Scientist: The target is a pyridoxamine 5'-phosphate oxidase N-terminal domain-containing protein from the Parcubacteria group.

Target sequence: MNTQIQALLDKENVGVLSVLLPDGSPHVSAMHYSYSAEPFRIFVQTALPTNKTWHFERDGDTVKGAFVVGLSENDWVTLQVRGDVSLVRDPARLEEITKIHYAKFPHAEEYRDSGNVFLEIVPNWSRYSDFKTKPKTVIRHIGE

Starting nanobody, numbered sequentially: EVQLVESGGGLVQAGGSLRLSCVASGIDKGMFSLAWYRQPPGNERDWVATIFSNSTDYADSVKGRFTVSRDNAKNTLYLQMNSLEPEDTATYYCWDMVRQIWGQGTLVTVSS

Predicted complex (target, then binder):
Amino acid sequence: MNTQIQALLDKENVGVLSVLLPDGSPHVSAMHYSYSAEPFRIFVQTALPTNKTWHFERDGDTVKGAFVVGLSENDWVTLQVRGDVSLVRDPARLEEITKIHYAKFPHAEEYRDSGNVFLEIVPNWSRYSDFKTKPKTVIRHIGE
Amino acid sequence: EVQLVESGGGLVQAGGSLRLSCVASGIDKGMFSLAWYRQPPGNERDWVATIFSNSTDYADSVKGRFTVSRDNAKNTLYLQMNSLEPEDTATYYCWDMVRQIWGQGTLVTVSS
């Protein structure tokens, strides 16, 4: 993964996740996120039951979603991601993800007993834009 | 503190039936996603069945023979095991995905 993209993902704590609801309408939330670089994955912790999680009644269920980070007016960078969103059910995978997430957000572990779960975003489309250069820098297919 | 305690394991003949229970204590937010795993002697833990909200899902090896259910009033997860086979011999564990905790396990031995 490009070092500028990693720097953005490491610096920011909050991104915006959108998922499609069963009626086809978008649902949008600002969330704390963590990530892995190889493979590129985005992880978010969220409460149950929520509109973001009720689509995942069976193992392997996914919904289409999008994620954006780089919300600061002062940084002039953004990362956009589209992909499949799933509920993490596998104990070994969940252990891996929670180690990553709680390393970034040590205080978030106190919400473990509050009915929270993890979502994993698997990117199939991505775009990094840096507007500080002329012409602007654009990187696509991140972690592909 | 949340704890999961399995019970109902034992020795059963092939073709027989057994019902396992997993009692959850210390829960204040209800039971959202609970699962059964099993660990055959000398092997890794394998997924058996999950109950999530109002849906159930099963490993192919147990479909049609095992049924997972829960009683929210008793904070109890059940596994009804029918048509048991020697390969079903394992320690059976209850797992809470939300809290990421395991029970201690209950041994099921299926004799031929």

Colleague: All the structures and binding effects here come from computation, not measurement.

Scientist: If D28N+K29V goes into the binder, is the complex more or less stable?

Colleague: Less stable, by prediction. In CDR1, K29 rests against the target's S114, which the shorter valine no longer reaches. Position 28 has no steady contact either way. Losing the lysine may be the cost, though the swaps aren't separated.

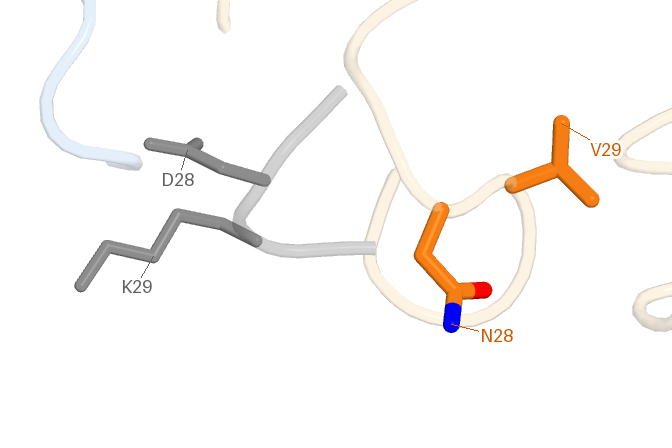
D28N+K29V, with the old binder laid onto the new pose, old side chains gray, new ones orange and no target residue (blue in other close-ups) near enough to draw. These views use one predicted model apiece and draw its polar contacts as dashes; the description keeps to bonds found in a majority of the models.

Scientist: Is binding gained or reduced with S55R+Q100V?

Colleague: Sharply reduced in the prediction, with no reliable pose. S55 in CDR2 had hydrogen-bonded to the backbone of target E57, and Q100 in CDR3 lay against target L94. Arginine may be too bulky, or repelled by the target's nearby R58.

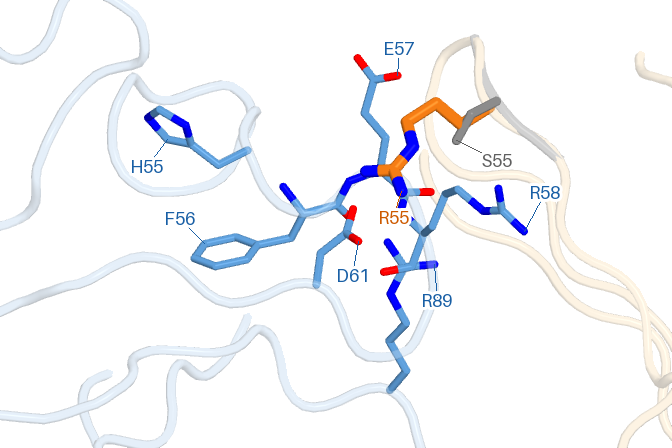
S55R laid onto the earlier design's pose, near target F56, E57 and R58.

Scientist: Might D28T+G30K+M31L be expected to bind more poorly?

Colleague: No, it should bind better, and it becomes the running best. None of these CDR1 positions steadily touches the target, before or after. Elsewhere, binder R99 gains a salt bridge to target D113, and binder K63 no longer sits near the like-charged target R58, though binder D57 loses a hydrogen bond. The benefit looks indirect, perhaps through loop shape or added positive charge.

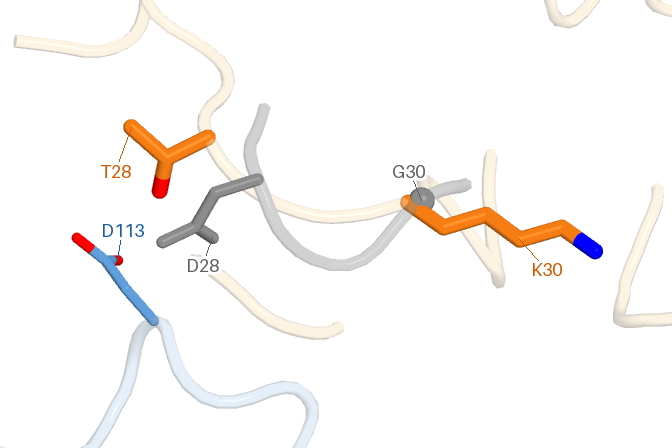
D28T and G30K, with target D113.

Scientist: After L34M+V98N, does the binder hold the target more or less avidly?

Colleague: Much more avidly, the prediction suggests, so this is the new running best. N98 in CDR3 keeps valine's contact with target G115 and adds a hydrogen bond to the backbone of target N116. A small amide suits exposed loop backbone. Binder F32 also moves from target L48 toward S114, and binder K29 from target S114 to D113. Position 34 makes no steady contact, but could contribute from within the fold.

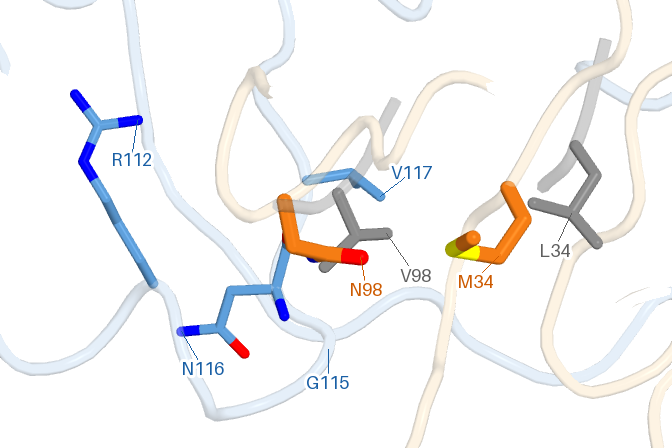
V98N and L34M, with target R112, G115, N116 and V117.

Scientist: Evaluate F32Y+N54K: better binder, worse binder, or equivalent?

Colleague: Equivalent, as modelled, so the running best stays. Tyrosine in CDR1 covers target D113, S114 and G115 as phenylalanine does, adding a hydrogen bond to the D113 backbone. In CDR2, K54 loses asparagine's backbone hydrogen bond to target N51. The effects may cancel, or both be small.

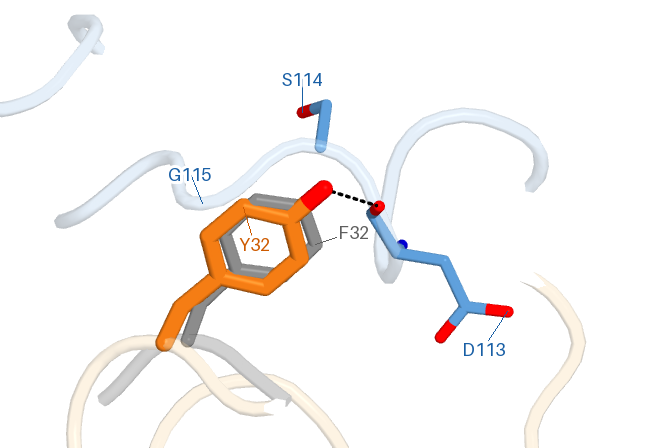
F32Y beside target D113, S114 and G115.

Scientist: If we make M97W+N98E, do we lose affinity?

Colleague: Yes, predicted affinity falls steeply, and no trustworthy pose emerges. Binder M97 only grazed target V88, R89 and L94, while N98 bonded to the target's N116 backbone. Tryptophan may crowd its site, and glutamate is longer, charged and lacks asparagine's side-chain hydrogen-bond donor. Either could be responsible.

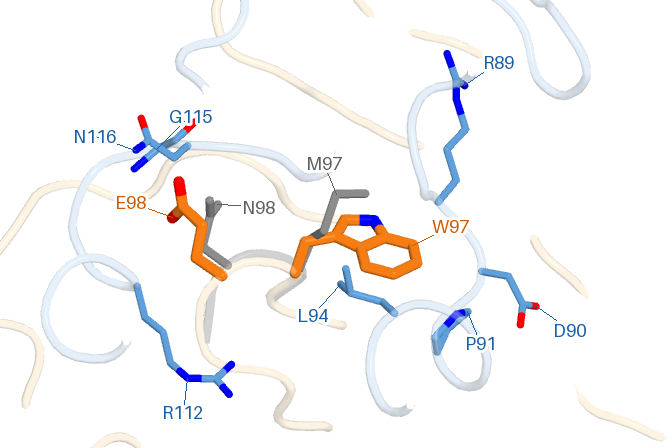
M97W+N98E laid onto the earlier design's pose, near target R89, L94, G115 and N116.

Scientist: Would K29E make the complex more or less stable?

Colleague: Less stable, the calculation says. Binder K29 lies against target D113, whereas glutamate hardly reaches it. This swap stands alone, so position 29 matters, probably because a positive side chain suits that acidic neighbor and a negative one is repelled.

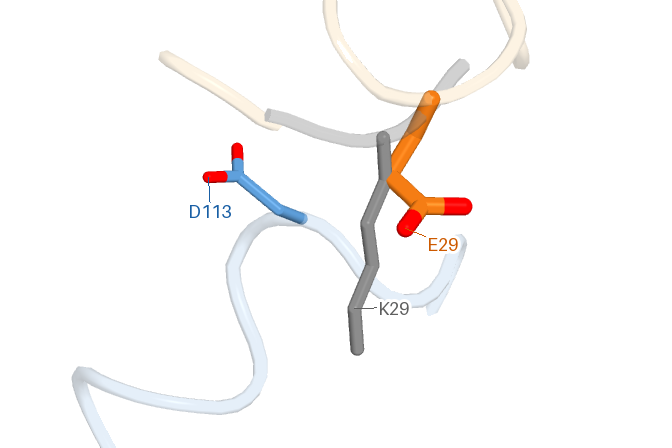
K29E beside target D113.

Scientist: Is binding gained or reduced with N98P+Q100V?

Colleague: Neither; predicted binding is about unchanged, and we keep the running best. P98 still meets target G115 and V100 still meets target L94, but the hydrogen bonds to target N116 and T98 go. New ones, from binder K29 to target S114 and binder R99 to target R112, may compensate. Since valine is tolerated here, S55R looks the likelier culprit in the earlier pairing.

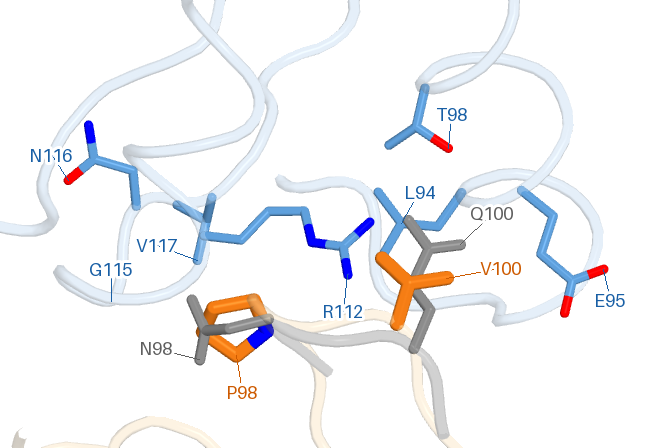
N98P+Q100V, with target L94, T98, G115 and N116.

Scientist: Should we expect F32Y+N54I+Q100L to bind more poorly?

Colleague: Yes, poorer binding is expected. Y32 keeps target S114 and G115 but leaves D113. I54 trades the bond to target N51 for contact with T50. L100 touches target L94, T98 and R112 but cannot hydrogen-bond to T98. Hydrophobic groups may suit these partly polar spots poorly, although valine at 100 was tolerated, so the cause is uncertain.

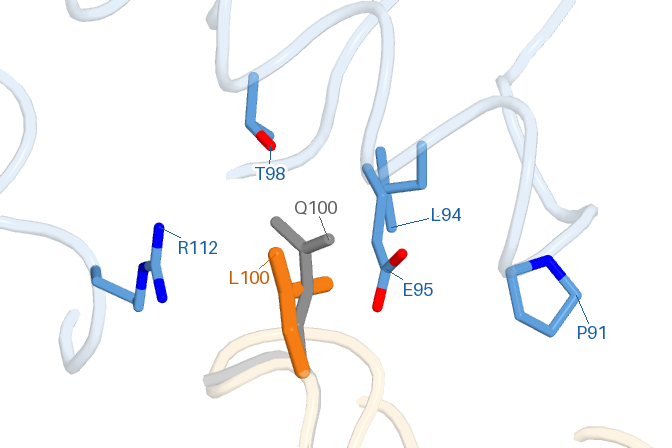
Q100L near target L94, T98 and R112.

Scientist: After F32L+F52W+W95L, is binding more or less avid?

Colleague: Far less avid in the model, which finds no dependable pose. Binder F32 had covered the target's D113 to G115 loop, F52 its L48, L87 and R89, and W95 its P91 and L94. Shrinking the rings at 32 and 95 may leave gaps, while enlarging 52 may cause crowding.

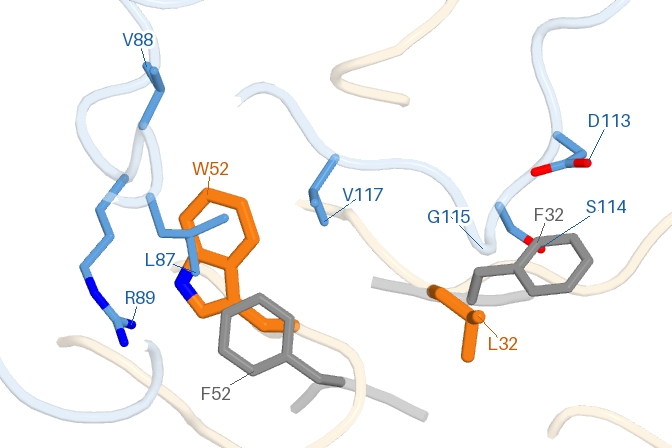
F52W and F32L, with target L87, R89, S114 and G115.

Scientist: Evaluate F52L alone: better, worse, or equivalent?

Colleague: A better binder by prediction, and the new running best. Leucine in CDR2 keeps the hydrophobic contact with target L48 and L87 but releases R89. Binder D57 loses its salt bridge to that arginine, yet binder S55 gains contact with target E57, N98 bonds to the target's G115 backbone, and Q100 settles against target T98. The smaller side chain may let the surfaces fit more closely.

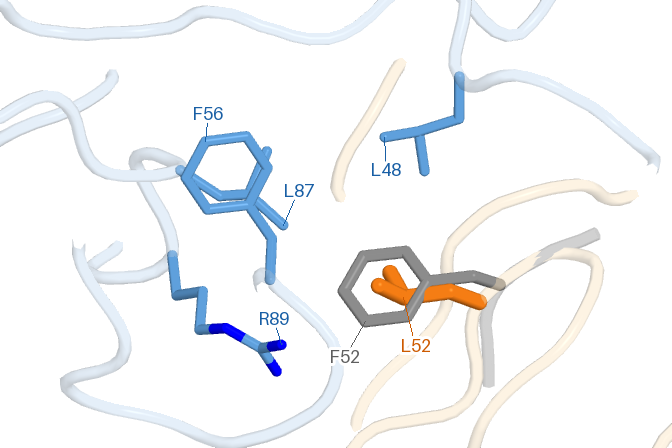
F52L among target L48, F56, L87 and R89.

Scientist: If we make L52Y+N98H+R99N, do we lose affinity?

Colleague: Yes, computed affinity drops heavily, with no credible pose. This replaces the leucine against target L48 and L87, the asparagine bonded to the target's G115 and N116 backbone, and the arginine paired with target D113. Extra bulk or the lost charge could each explain it.

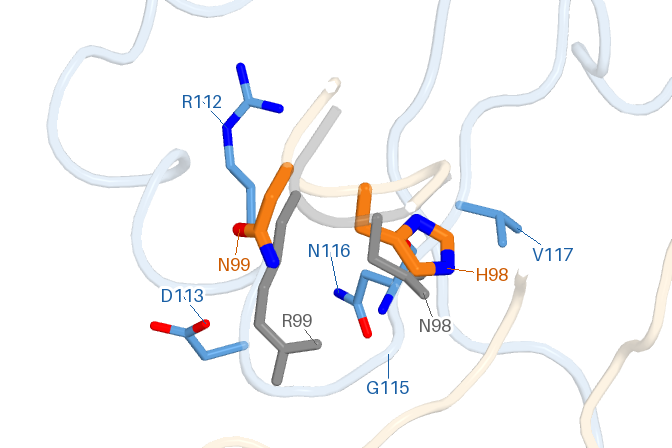
N98H and R99N laid onto the earlier design's pose, near target D113, G115 and N116.

Scientist: With S33N+T56K, is the complex more or less stable?

Colleague: About equally stable, as predicted, so neither swap is kept. Binder S33 only brushes target V117, whereas N33 hydrogen-bonds to the target's G115 backbone. But binder N98 loses its own bond to G115, so this may be merely an exchange. Position 56 skims target E57 either way, and lysine forms no salt bridge.

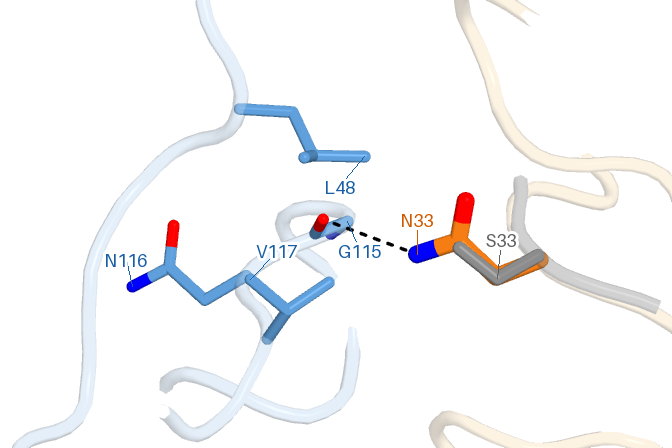
S33N near target G115, N116 and V117.

Scientist: Is binding gained or reduced with F32Y+N54D+D57E?

Colleague: Reduced, according to the prediction. Y32 keeps the same partners, and position 54 stays marginal near target T50. The binder's longer E57 reaches target R89 for a salt bridge, but gives up aspartate's contact with target R58 and bond to the D59 backbone. Binder N98 and Q100 lose hydrogen bonds too. The new charge pair apparently doesn't repay those losses.

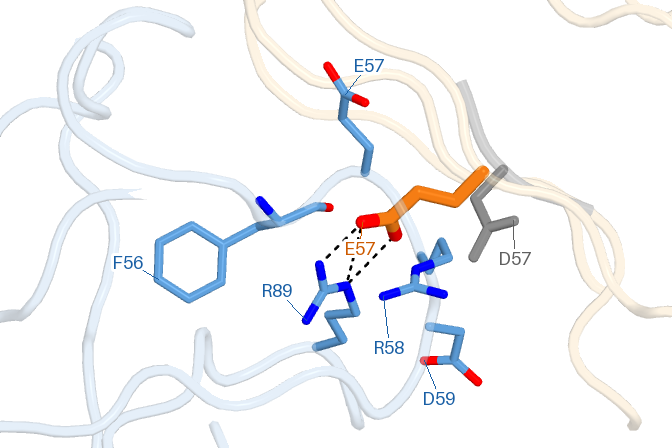
Binder D57E, with target R58, D59 and R89.

Scientist: Might F32Y+D57E+R99I be expected to bind more poorly?

Colleague: Yes, weaker binding is expected, and the pose shifts. Y32 adds contact with target D113, and binder E57 again trades target R58 and D59 for R89. I99 touches target R112 and D113 but cannot keep arginine's salt bridge. Binder K29 takes over that pairing, while binder D96 comes near D113, acid against acid. That repulsion may contribute.

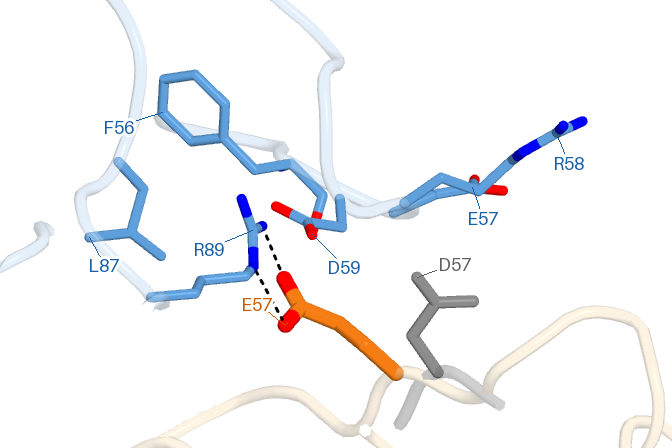
Binder D57E in this mutant, with target R58, D59, L87 and R89.

Scientist: After F32W+L52A+M97Y, is binding more or less avid?

Colleague: Much less avid, the model suggests. W32 adds a bond to the target's D113 backbone. Y97 leaves target R89, bonds to the backbone of target V88 and F118, and rests on V88, L94 and V117. However, A52 loses target L48 and L87, and binder D57 loses target R58 and D59. Uncovering the hydrophobic patch plausibly outweighs the new bonds, though the larger rings could also cost something.

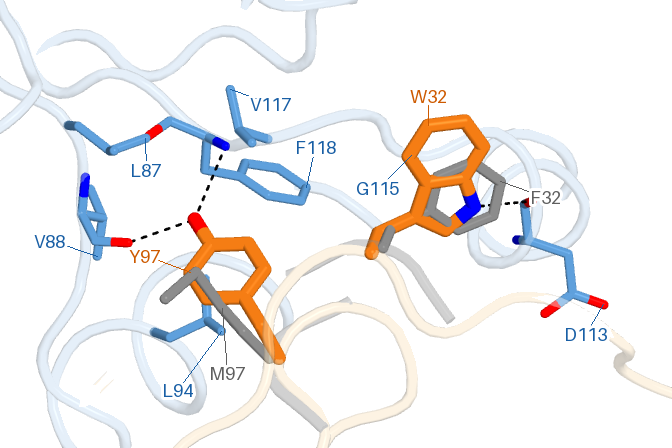
M97Y and F32W, with target V88, L94, D113, V117 and F118.

Scientist: Evaluate F32Y+N54Q+T56S: better, worse, or equivalent?

Colleague: Equivalent, by prediction, so the running best stands. Y32 sits on target S114 and G115 as phenylalanine does, and S56, like threonine, just brushes target E57. Q54 reaches the target's T50 backbone for a hydrogen bond, while binder Q100 exchanges its bond to target R112 for one to the E95 backbone. These conservative swaps seem only to rearrange the edges.

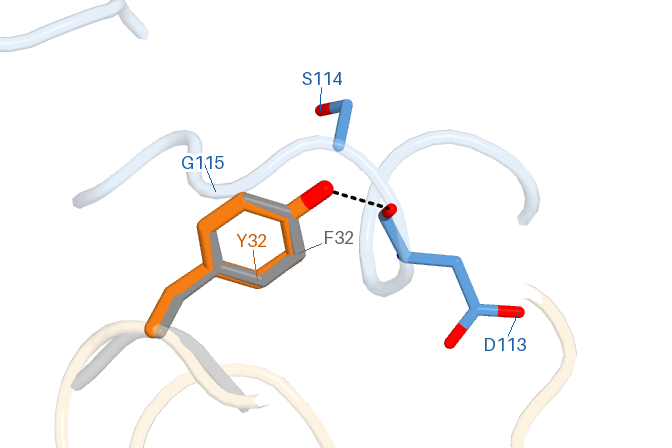
F32Y with target D113, S114 and G115.

Scientist: Which design is best overall?

Colleague: The one carrying D28T+G30K+M31L+L34M+F52L+V98N, predicted to bind far better than the start, with a confidently modelled interface.

Its sequence: EVQLVESGGGLVQAGGSLRLSCVASGITKKLFSMAWYRQPPGNERDWVATILSNSTDYADSVKGRFTVSRDNAKNTLYLQMNSLEPEDTATYYCWDMNRQIWGQGTLVTVSS

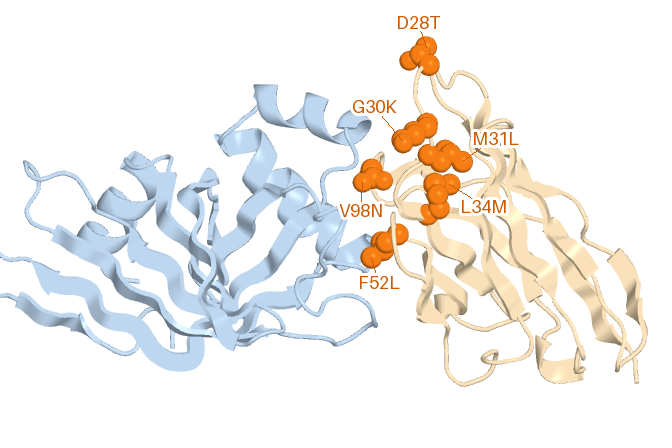
The whole final complex, target pale blue and binder pale orange, with side chains that differ from the start as orange spheres.

Scientist: What does this target want from a binder?

Colleague: The predictions favor hydrophobic cover on two patches. Target L48 and L87 prefer leucine to phenylalanine at binder position 52. Target P91 is covered by binder Y37, W95 and W102, with W95 also on L94, although these aromatics were never changed alone.

Around the target's R112 to N116 stretch, they favor a ring at binder 32, a compact residue such as asparagine at 98, and positive charge at 29 and probably 99, near target D113. Binder Q100 offers hydrogen bonds to target T98 and R112, though valine can be tolerated. Along target E57 to D59, the short binder residues S55 and D57 seem to fit, while 54 and 56 accept several polar side chains.

The clearest thing to avoid is an acid at binder 29. With less certainty, because they came with other swaps, the predictions also disfavor arginine at 55, glutamate at 57, large rings at 52 or 97, alanine at 52, and glutamate or histidine at 98. A new hydrogen bond or salt bridge often brings no predicted gain when existing contacts are lost along the way.